A phenylalanine on a strand near the start of the chain stands out in a mostly helical patch of RelE, the mRNA-degrading toxin of a RelBE toxin-antitoxin system from Cohnella. This protein is the target, and the binder is a nanobody. Nothing here is measured: all structures and changes in binding are computed.

Target: MYSVRFSSKRVEKEVKCLEKKDRVIAEAVFEELMKEPRPAKYQYEQLLCNSVVKKLKAGRVRIFYMINENLKEIVVGRVCYRTSNTYQCEPSSWFRGVVA

Starting nanobody: QVQLVESGGGLVQAGGSLRLSCAASGLTLRYRRSGWFRQAPGKEREFVAAIYITGTTEYADSVKGRFTISRDNSKNTQYLQMNSLKPEDTAVYYCAAGRSGDLSDPRVYDYWGQGTQVTVSS

Modelled complex:
């Protein structure tokens, strides 16, 4: 099993700002990633601007994470709605201080 | 065999503080959601606080700002720090651990402790 953590308290706030039904979905995704870091049942893709960051789509929710295979650790760097994806991609800021 | 064992309950005056502990064996709290429920005589068991596998916390409105849930993964133990206690906080407090779903729904918790009594006198 993998451990799952947030890259910072910012991500915790992003999850808490979701509507309750979407927060339940996000937490279910985190539990799935603990068992399978590359789940087949969600749409996901690698970001063009950063090959180690995974983007996962679950309903309206977007979850951006990294996999540390050596530590068996999932680091969640961003959680947002799809409509909030109109801004530029800055995955290095989402994972500042995280060693992959 | 899974066990959740609560401790730290007791009698305390209103305005006082108490810290509950829940030691787990047979499961690893780091990989499960866990939390606290309480049940006063003649009432249904109600949600108090929970912590997700990510460390995110949630609280019932009646305890927000007064209670703090935490987890020590090295000791496989969760805690409930209860401050500014009121007589209406009097109840049996239960530790629970489970899987995904609505944190406030007791039916999503697979494992329960025996409970510890907290009594708040005026």
């Amino acid at each position: 099993m993998y451990s799952v953590r947030f890259s910072s308290k910012r991500v915790e706030k992003e999850v808490k700002c979701l509507e309750k039904k979407d927060r339940v979905i996000a937490e279910a995704v985190f539990e799935e990633l603990m068992k399978e870091p590359r789940p087949a049942k969600y749409q996901y893709e690698q970001l063009l601007c950063n090959s180690v960051v995974k983007k996962l789509k679950a309903g309206r929710v977007r979850i951006f994470y990294m996999i540390n295979e050596n530590l068996k650790e999932i680091v969640v760097g961003r959680v947002c709605y799809r409509t909030s994806n109109t801004y530029q991609c800055e995955p290095s800021s989402w994972f500042r201080g995280v060693v992959a | 065999q899974v066990q959740l064992v609560e401790s730290g309950g007791g009698l305390v005056q209103a305005g006082g503080s108490l810290r509950l502990s829940c030691a787990a064996s047979g499961l690893t709290l780091r990989y499960r959601r866990s939390g606290w429920f309480r049940q006063a005589p003649g009432k249904e068991r109600e949600f108090v606080a929970a912590i997700y596998i990510t460390g995110t916390t949630e609280y019932a409105d009646s305890v927000k700002g007064r209670f703090t849930i935490s987890r020590d993964n090295s000791k496989n133990t969760q805690y409930l720090q209860m401050n500014s206690l009121k007589p209406e906080d009097t109840a049996v407090y239960y530790c629970a651990a489970g899987r995904s779903g609505d944190l406030s729904d007791p039916r999503v918790y697979d494992y329960w402790g025996q409970g510890t009594q907290v009594t708040v006198s005026s």

Numbering runs sequentially along each chain, without an antibody scheme. Mutations are always in the nanobody, and each design is compared with the baseline, the best design so far. The starting nanobody has no reliable modelled pose.

Problem. What follows from Y to W at position 52 in CDR2 and D to N at position 102 in CDR3? Neither original residue has known contacts.

Solution. The design is predicted to bind worse. It enlarges a ring and removes a charge, but still finds no dependable pose, so contacts cannot explain the decline.

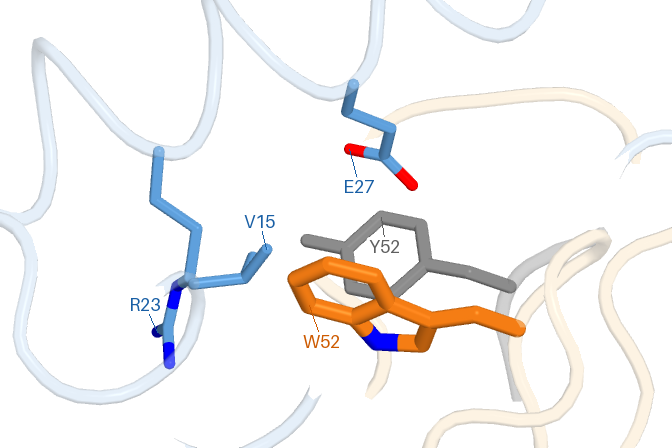
Y to W at position 52 near target V15, R23 and E27, with the old side chain gray, the new one orange and target residues blue. Dashes in these pictures mark polar contacts in a single prediction; a bond that most other predictions lack is treated as absent in the text.

Problem. How does the unplaced starting nanobody respond to Y to R at position 31 in CDR1, Y to S at position 52 and I to F at position 53?

Solution. Predicted binding is worse. Its placement remains uncertain, leaving no structural explanation, and the start stays the baseline.

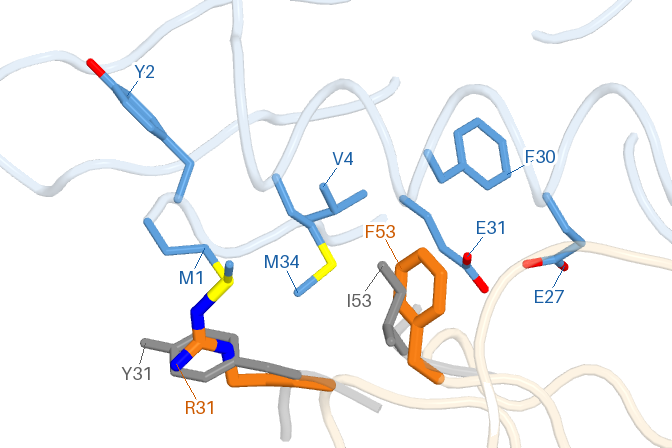
I to F at position 53 and Y to R at position 31, near target M1, F30 and M34.

Problem. Two small hydroxyl residues have no established partners. What comes of T to I at position 56 in CDR2 and S to A at position 100 in CDR3?

Solution. This design is predicted to bind far better and becomes the baseline. A definite pose appears, with I56 against target F6, E12, V15 and K16. A100 rests on target A28, and its backbone hydrogen bonds to target E31. Both mutations probably suit nonpolar surfaces, including the carbon stems of charged side chains, though their contributions cannot be separated.

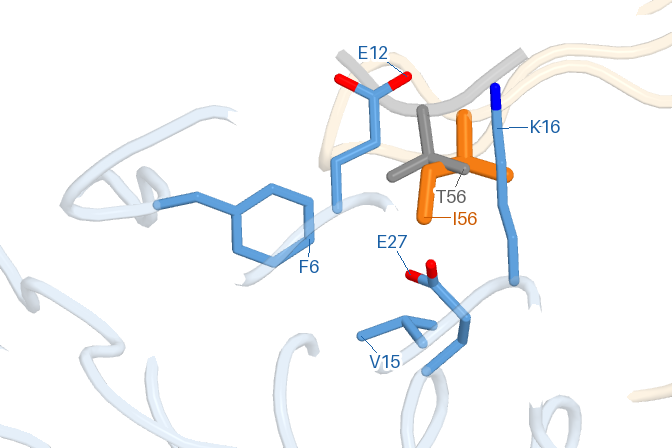
T to I at position 56, near target F6, E12, V15 and K16.

Problem. Y31 lies against target M1 and M34, and I56 against target F6, E12, V15 and K16. What do Y to E at position 31 and I to V at position 56 do?

Solution. The pair is predicted to bind worse. The nanobody's E31 retains only target M1, and V56 only target F6 and K16. R33 gains contact with target E31, while I53 loses target V4. Valine may be too short for its patch, and a carboxylate may be unwelcome beside methionines.

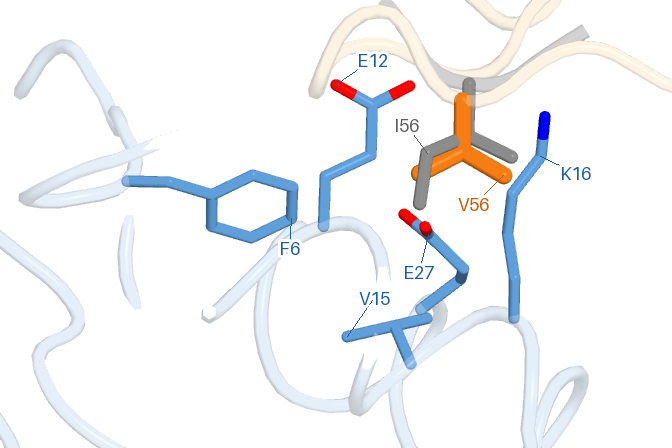
I to V at position 56, near target F6, E12, V15 and K16.

Problem. In CDR1, R30 hydrogen bonds to target S3, and Y31 covers target M1 and M34. What is the effect of R to G at position 30 and Y to A at position 31?

Solution. The design is predicted to bind better, and both mutations are carried forward. G30 only grazes target M34, and A31 only brushes target M1 and M34. Thinner contacts do not explain the gain; perhaps a less bulky loop lets the rest settle.

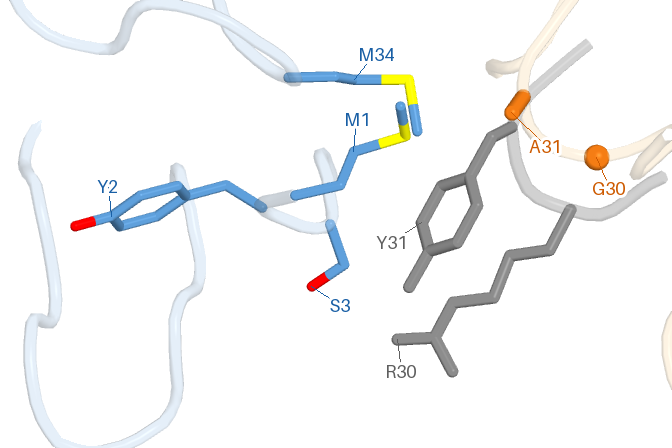
Y to A at position 31 and R to G at position 30, near target M1, S3 and M34.

Problem. Y52 leans on target E27, I53 on target V4, F30, E31 and M34, and A100 lightly on target A28 and E31. What happens with Y to G at position 52, I to K at position 53 and A to G at position 100?

Solution. Far worse binding is predicted, with no reliable pose. The glycines remove packing surface and lysine brings charge to a largely hydrophobic patch, so any of them could be responsible.

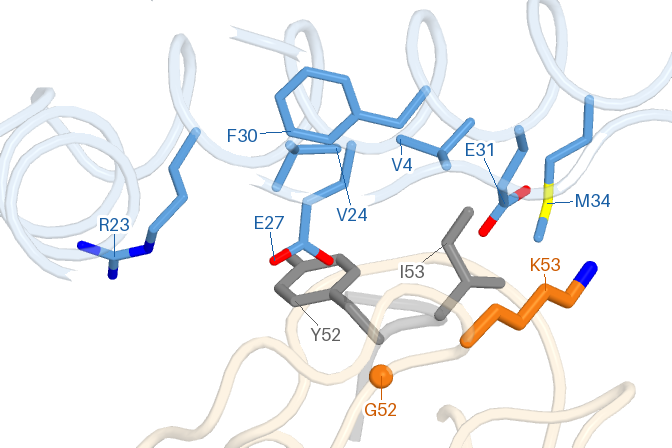
I to K at position 53 and Y to G at position 52, near target E27, F30 and M34.

Problem. Beside Y52 on target E27, T54 contacts target F6, E27 and F30 and hydrogen bonds to that glutamate. How do Y to Q at position 52 and T to Q at position 54 fare?

Solution. They are predicted to bind far worse, and the pose dissolves. Glutamine can hydrogen bond, but probably mimics neither a flat ring nor threonine's compact pairing of methyl and hydroxyl.

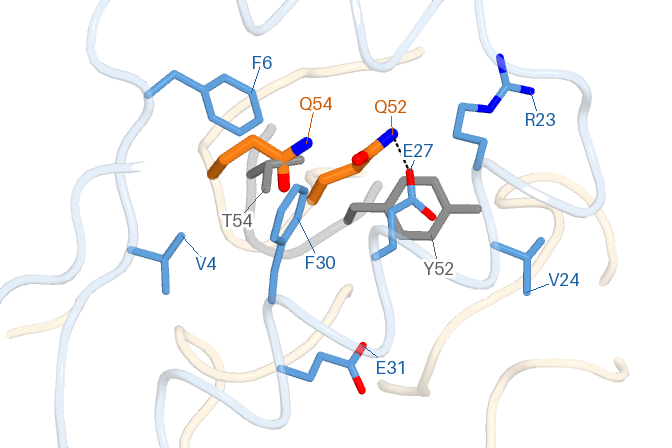
T to Q at position 54 and Y to Q at position 52, near target F6, E27 and F30.

Problem. G30 skims target M34, while I53 and T54 flank target F30. What results from G to V at position 30, I to P at position 53 and T to N at position 54?

Solution. The model predicts far worse binding and cannot place the nanobody securely. Proline may distort CDR2, asparagine lacks threonine's methyl, and valine restricts a formerly flexible backbone.

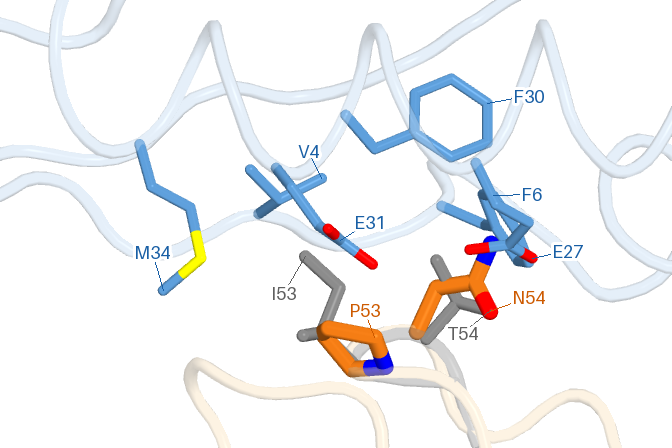
T to N at position 54 and I to P at position 53, overlaid on the baseline pose near target F6, E27 and F30.

Problem. A31 brushes target M1 and M34, R33 forms a salt bridge with target E31, and Y52 meets target E27. What about A to S at position 31, R to H at position 33 and Y to R at position 52?

Solution. This combination is predicted to bind far worse and has no trustworthy pose. Arginine could in principle pair with target E27, but losing the tyrosine ring may outweigh that. The other mutations may also contribute.

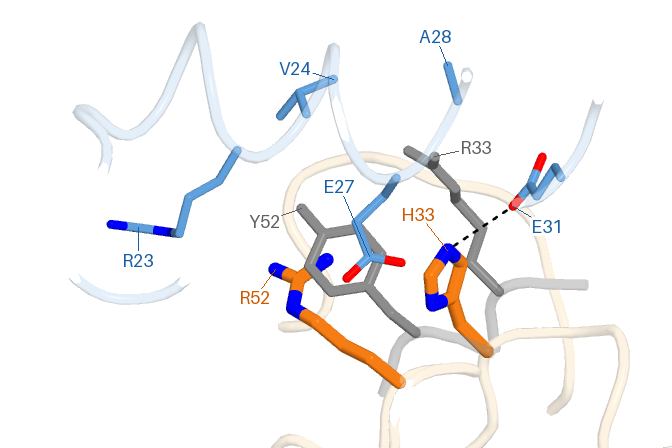
R to H at position 33 and Y to R at position 52, near target E27 and E31.

Problem. R33 pairs with target E31, R99 in CDR3 just reaches it, and V108 has no consistent target contact. What follows from R to K at position 33, R to K at position 99 and V to T at position 108?

Solution. Binding is predicted to be better, making this the baseline. The salt bridge goes, both lysines only graze target E31, and T108 makes no lasting contact. Meanwhile A100 settles against target E27 and E31 and regains its backbone hydrogen bond to the latter. Slimmer side chains may let CDR3 approach more closely, although no mutation is isolated.

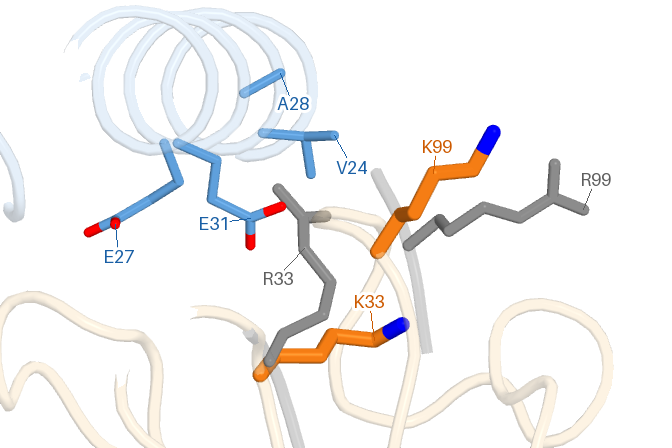
R to K at positions 33 and 99, near target E27, A28 and E31.

Problem. Y52 rests on target E27, and G101 in CDR3 skims target V24. What do Y to G at position 52 and G to S at position 101 bring?

Solution. Predicted binding is far worse, without a settled pose. Removing the ring probably leaves a gap, and serine may crowd the neighboring target helix.

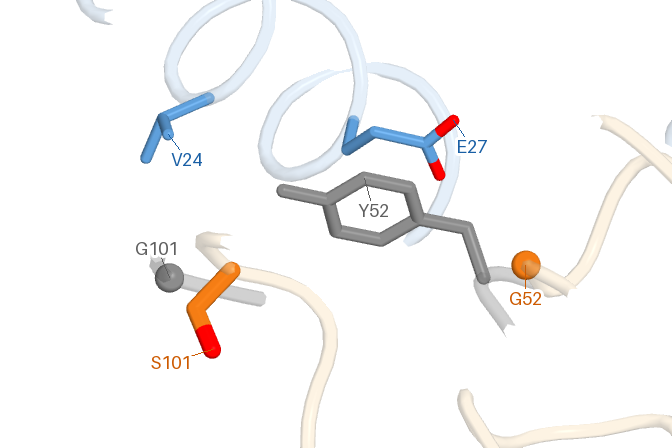
G to S at position 101 and Y to G at position 52, near target V24 and E27.

Problem. G30 and G101 lightly touch target M34 and V24 respectively, and D102 makes a salt bridge with target K20. How do G to D at position 30, G to V at position 101 and D to Y at position 102 compare?

Solution. The design is predicted to bind far worse and cannot be positioned reliably. Tyrosine cannot supply the salt bridge, and replacing either glycine may strain a loop.

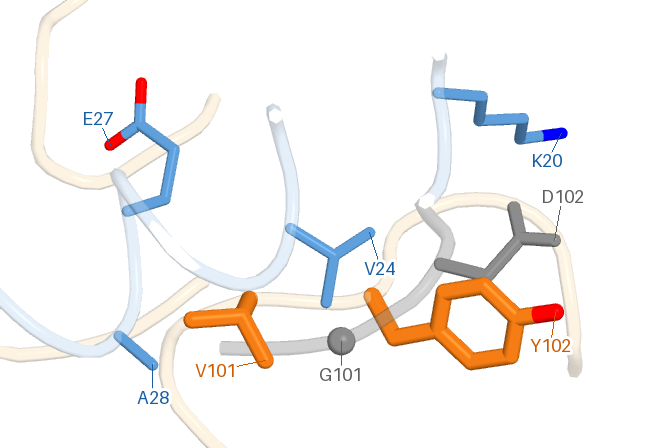
D to Y at position 102 and G to V at position 101, overlaid on the baseline pose near target K20 and V24.

Problem. With Y52 on target E27 and G101 beside target V24, what comes of Y to I at position 52 and G to E at position 101?

Solution. Far worse binding is expected, and no clear pose emerges. Hydrophobicity alone may not replace the ring, or the new glutamate may be repelled by target E27.

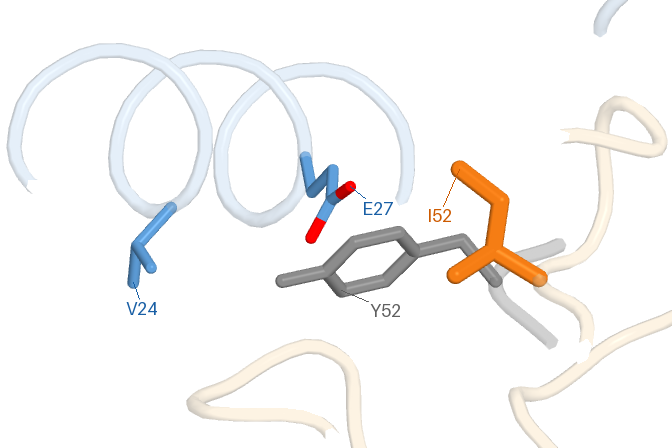
Y to I at position 52, near target V24 and E27.

Problem. Y52 contacts target E27, I53 contacts target F30, E31 and M34, and E58 grazes target K20. What happens with Y to Q at position 52, I to P at position 53 and E to Y at position 58?

Solution. The design is predicted to bind far worse, though it keeps a pose. Q52 still meets target E27, and Y58 and the T57 backbone gain target K16. However, P53 retains only target M34, A31 leaves both target methionines, and T54 loses its hydrogen bond to target E27. Gains at the edge apparently cannot repay a loosened center.

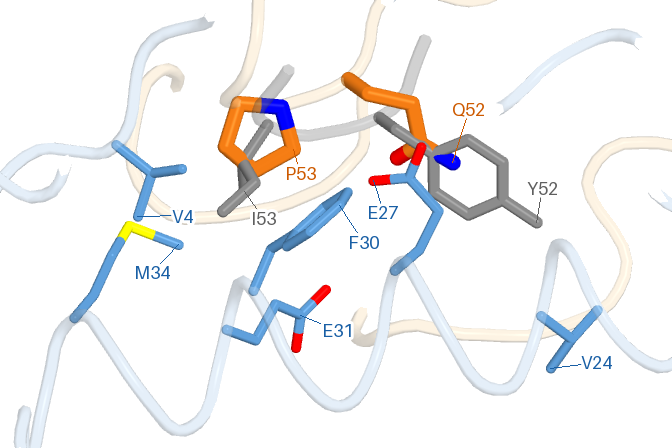
I to P at position 53 and Y to Q at position 52, near target E27, F30 and M34.

Problem. A31 now sits against target M1 and M34, Y52 against target E27, and I53 against target F30, E31 and M34. What results from A to Y at position 31, Y to S at position 52 and I to L at position 53?

Solution. The prediction is far worse binding. Y31 keeps both methionines and S52 hydrogen bonds to target E27, but L53 misses target F30. This suggests that shape and packing matter more here than an added hydrogen bond.

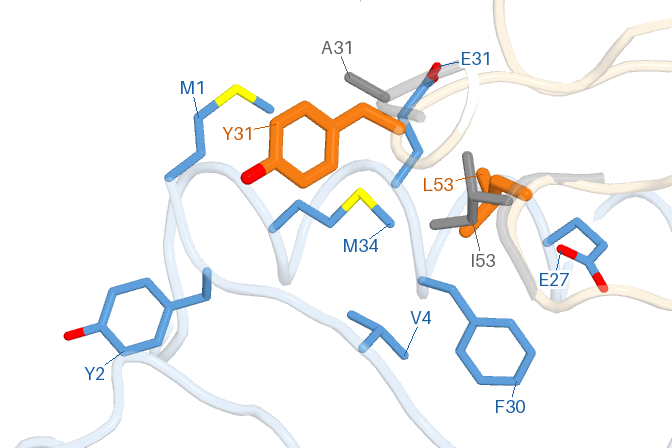
I to L at position 53 and A to Y at position 31, near target M1, F30 and M34.

Problem. G30 grazes target M34, G98 in CDR3 grazes target E31, and A100 nestles against target E27, A28 and E31. What do G to A at position 30, G to I at position 98 and A to V at position 100 do?

Solution. Together they are predicted to bind far worse, with no dependable pose. All add bulk, and branched side chains may push CDR3 off the target helix.

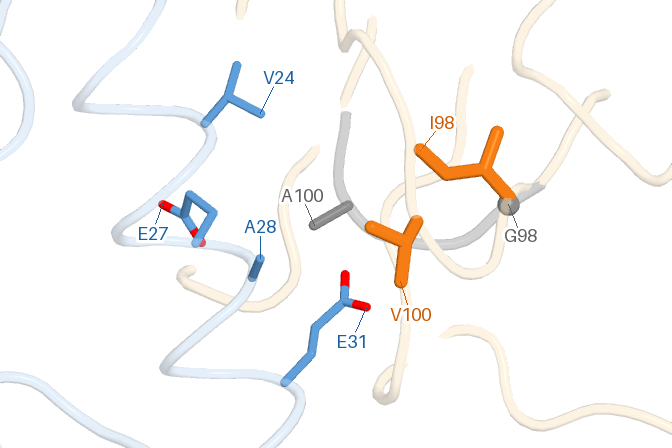
A to V at position 100 and G to I at position 98, overlaid on the baseline pose near target E27, A28 and E31.

The best design overall carries G30, A31, K33, I56, K99, A100 and T108. It is predicted to bind far better than the start, with a confidently modelled interface.

Final nanobody: QVQLVESGGGLVQAGGSLRLSCAASGLTLGARKSGWFRQAPGKEREFVAAIYITGITEYADSVKGRFTISRDNSKNTQYLQMNSLKPEDTAVYYCAAGKAGDLSDPRTYDYWGQGTQVTVSS

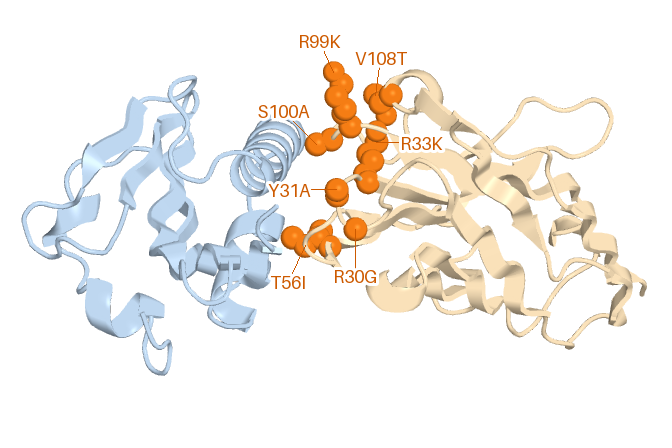
The final complex, with the target pale blue, the nanobody pale orange and the mutated side chains as orange spheres.

The predictions favor a CDR2 that packs closely: isoleucine at position 56 across target F6, E12, V15 and K16, isoleucine at 53 on target F30, E31 and M34, and threonine at 54 between the target's phenylalanines, hydrogen bonding to target E27. They favor keeping tyrosine at 52 on that same glutamate, although every replacement came with other mutations.

In CDR3 they favor alanine at 100, its backbone bonded to target E31, glycines at 98 and 101, and aspartate at 102 opposite target K20. In CDR1 they favor small residues at 30 and 31 beside the target's methionines, and lysine serves at 33 without a salt bridge. They disfavor bulk where CDR3 meets the helix, proline or charge at 53, and trading CDR2's fitted side chains for shorter or more polar ones.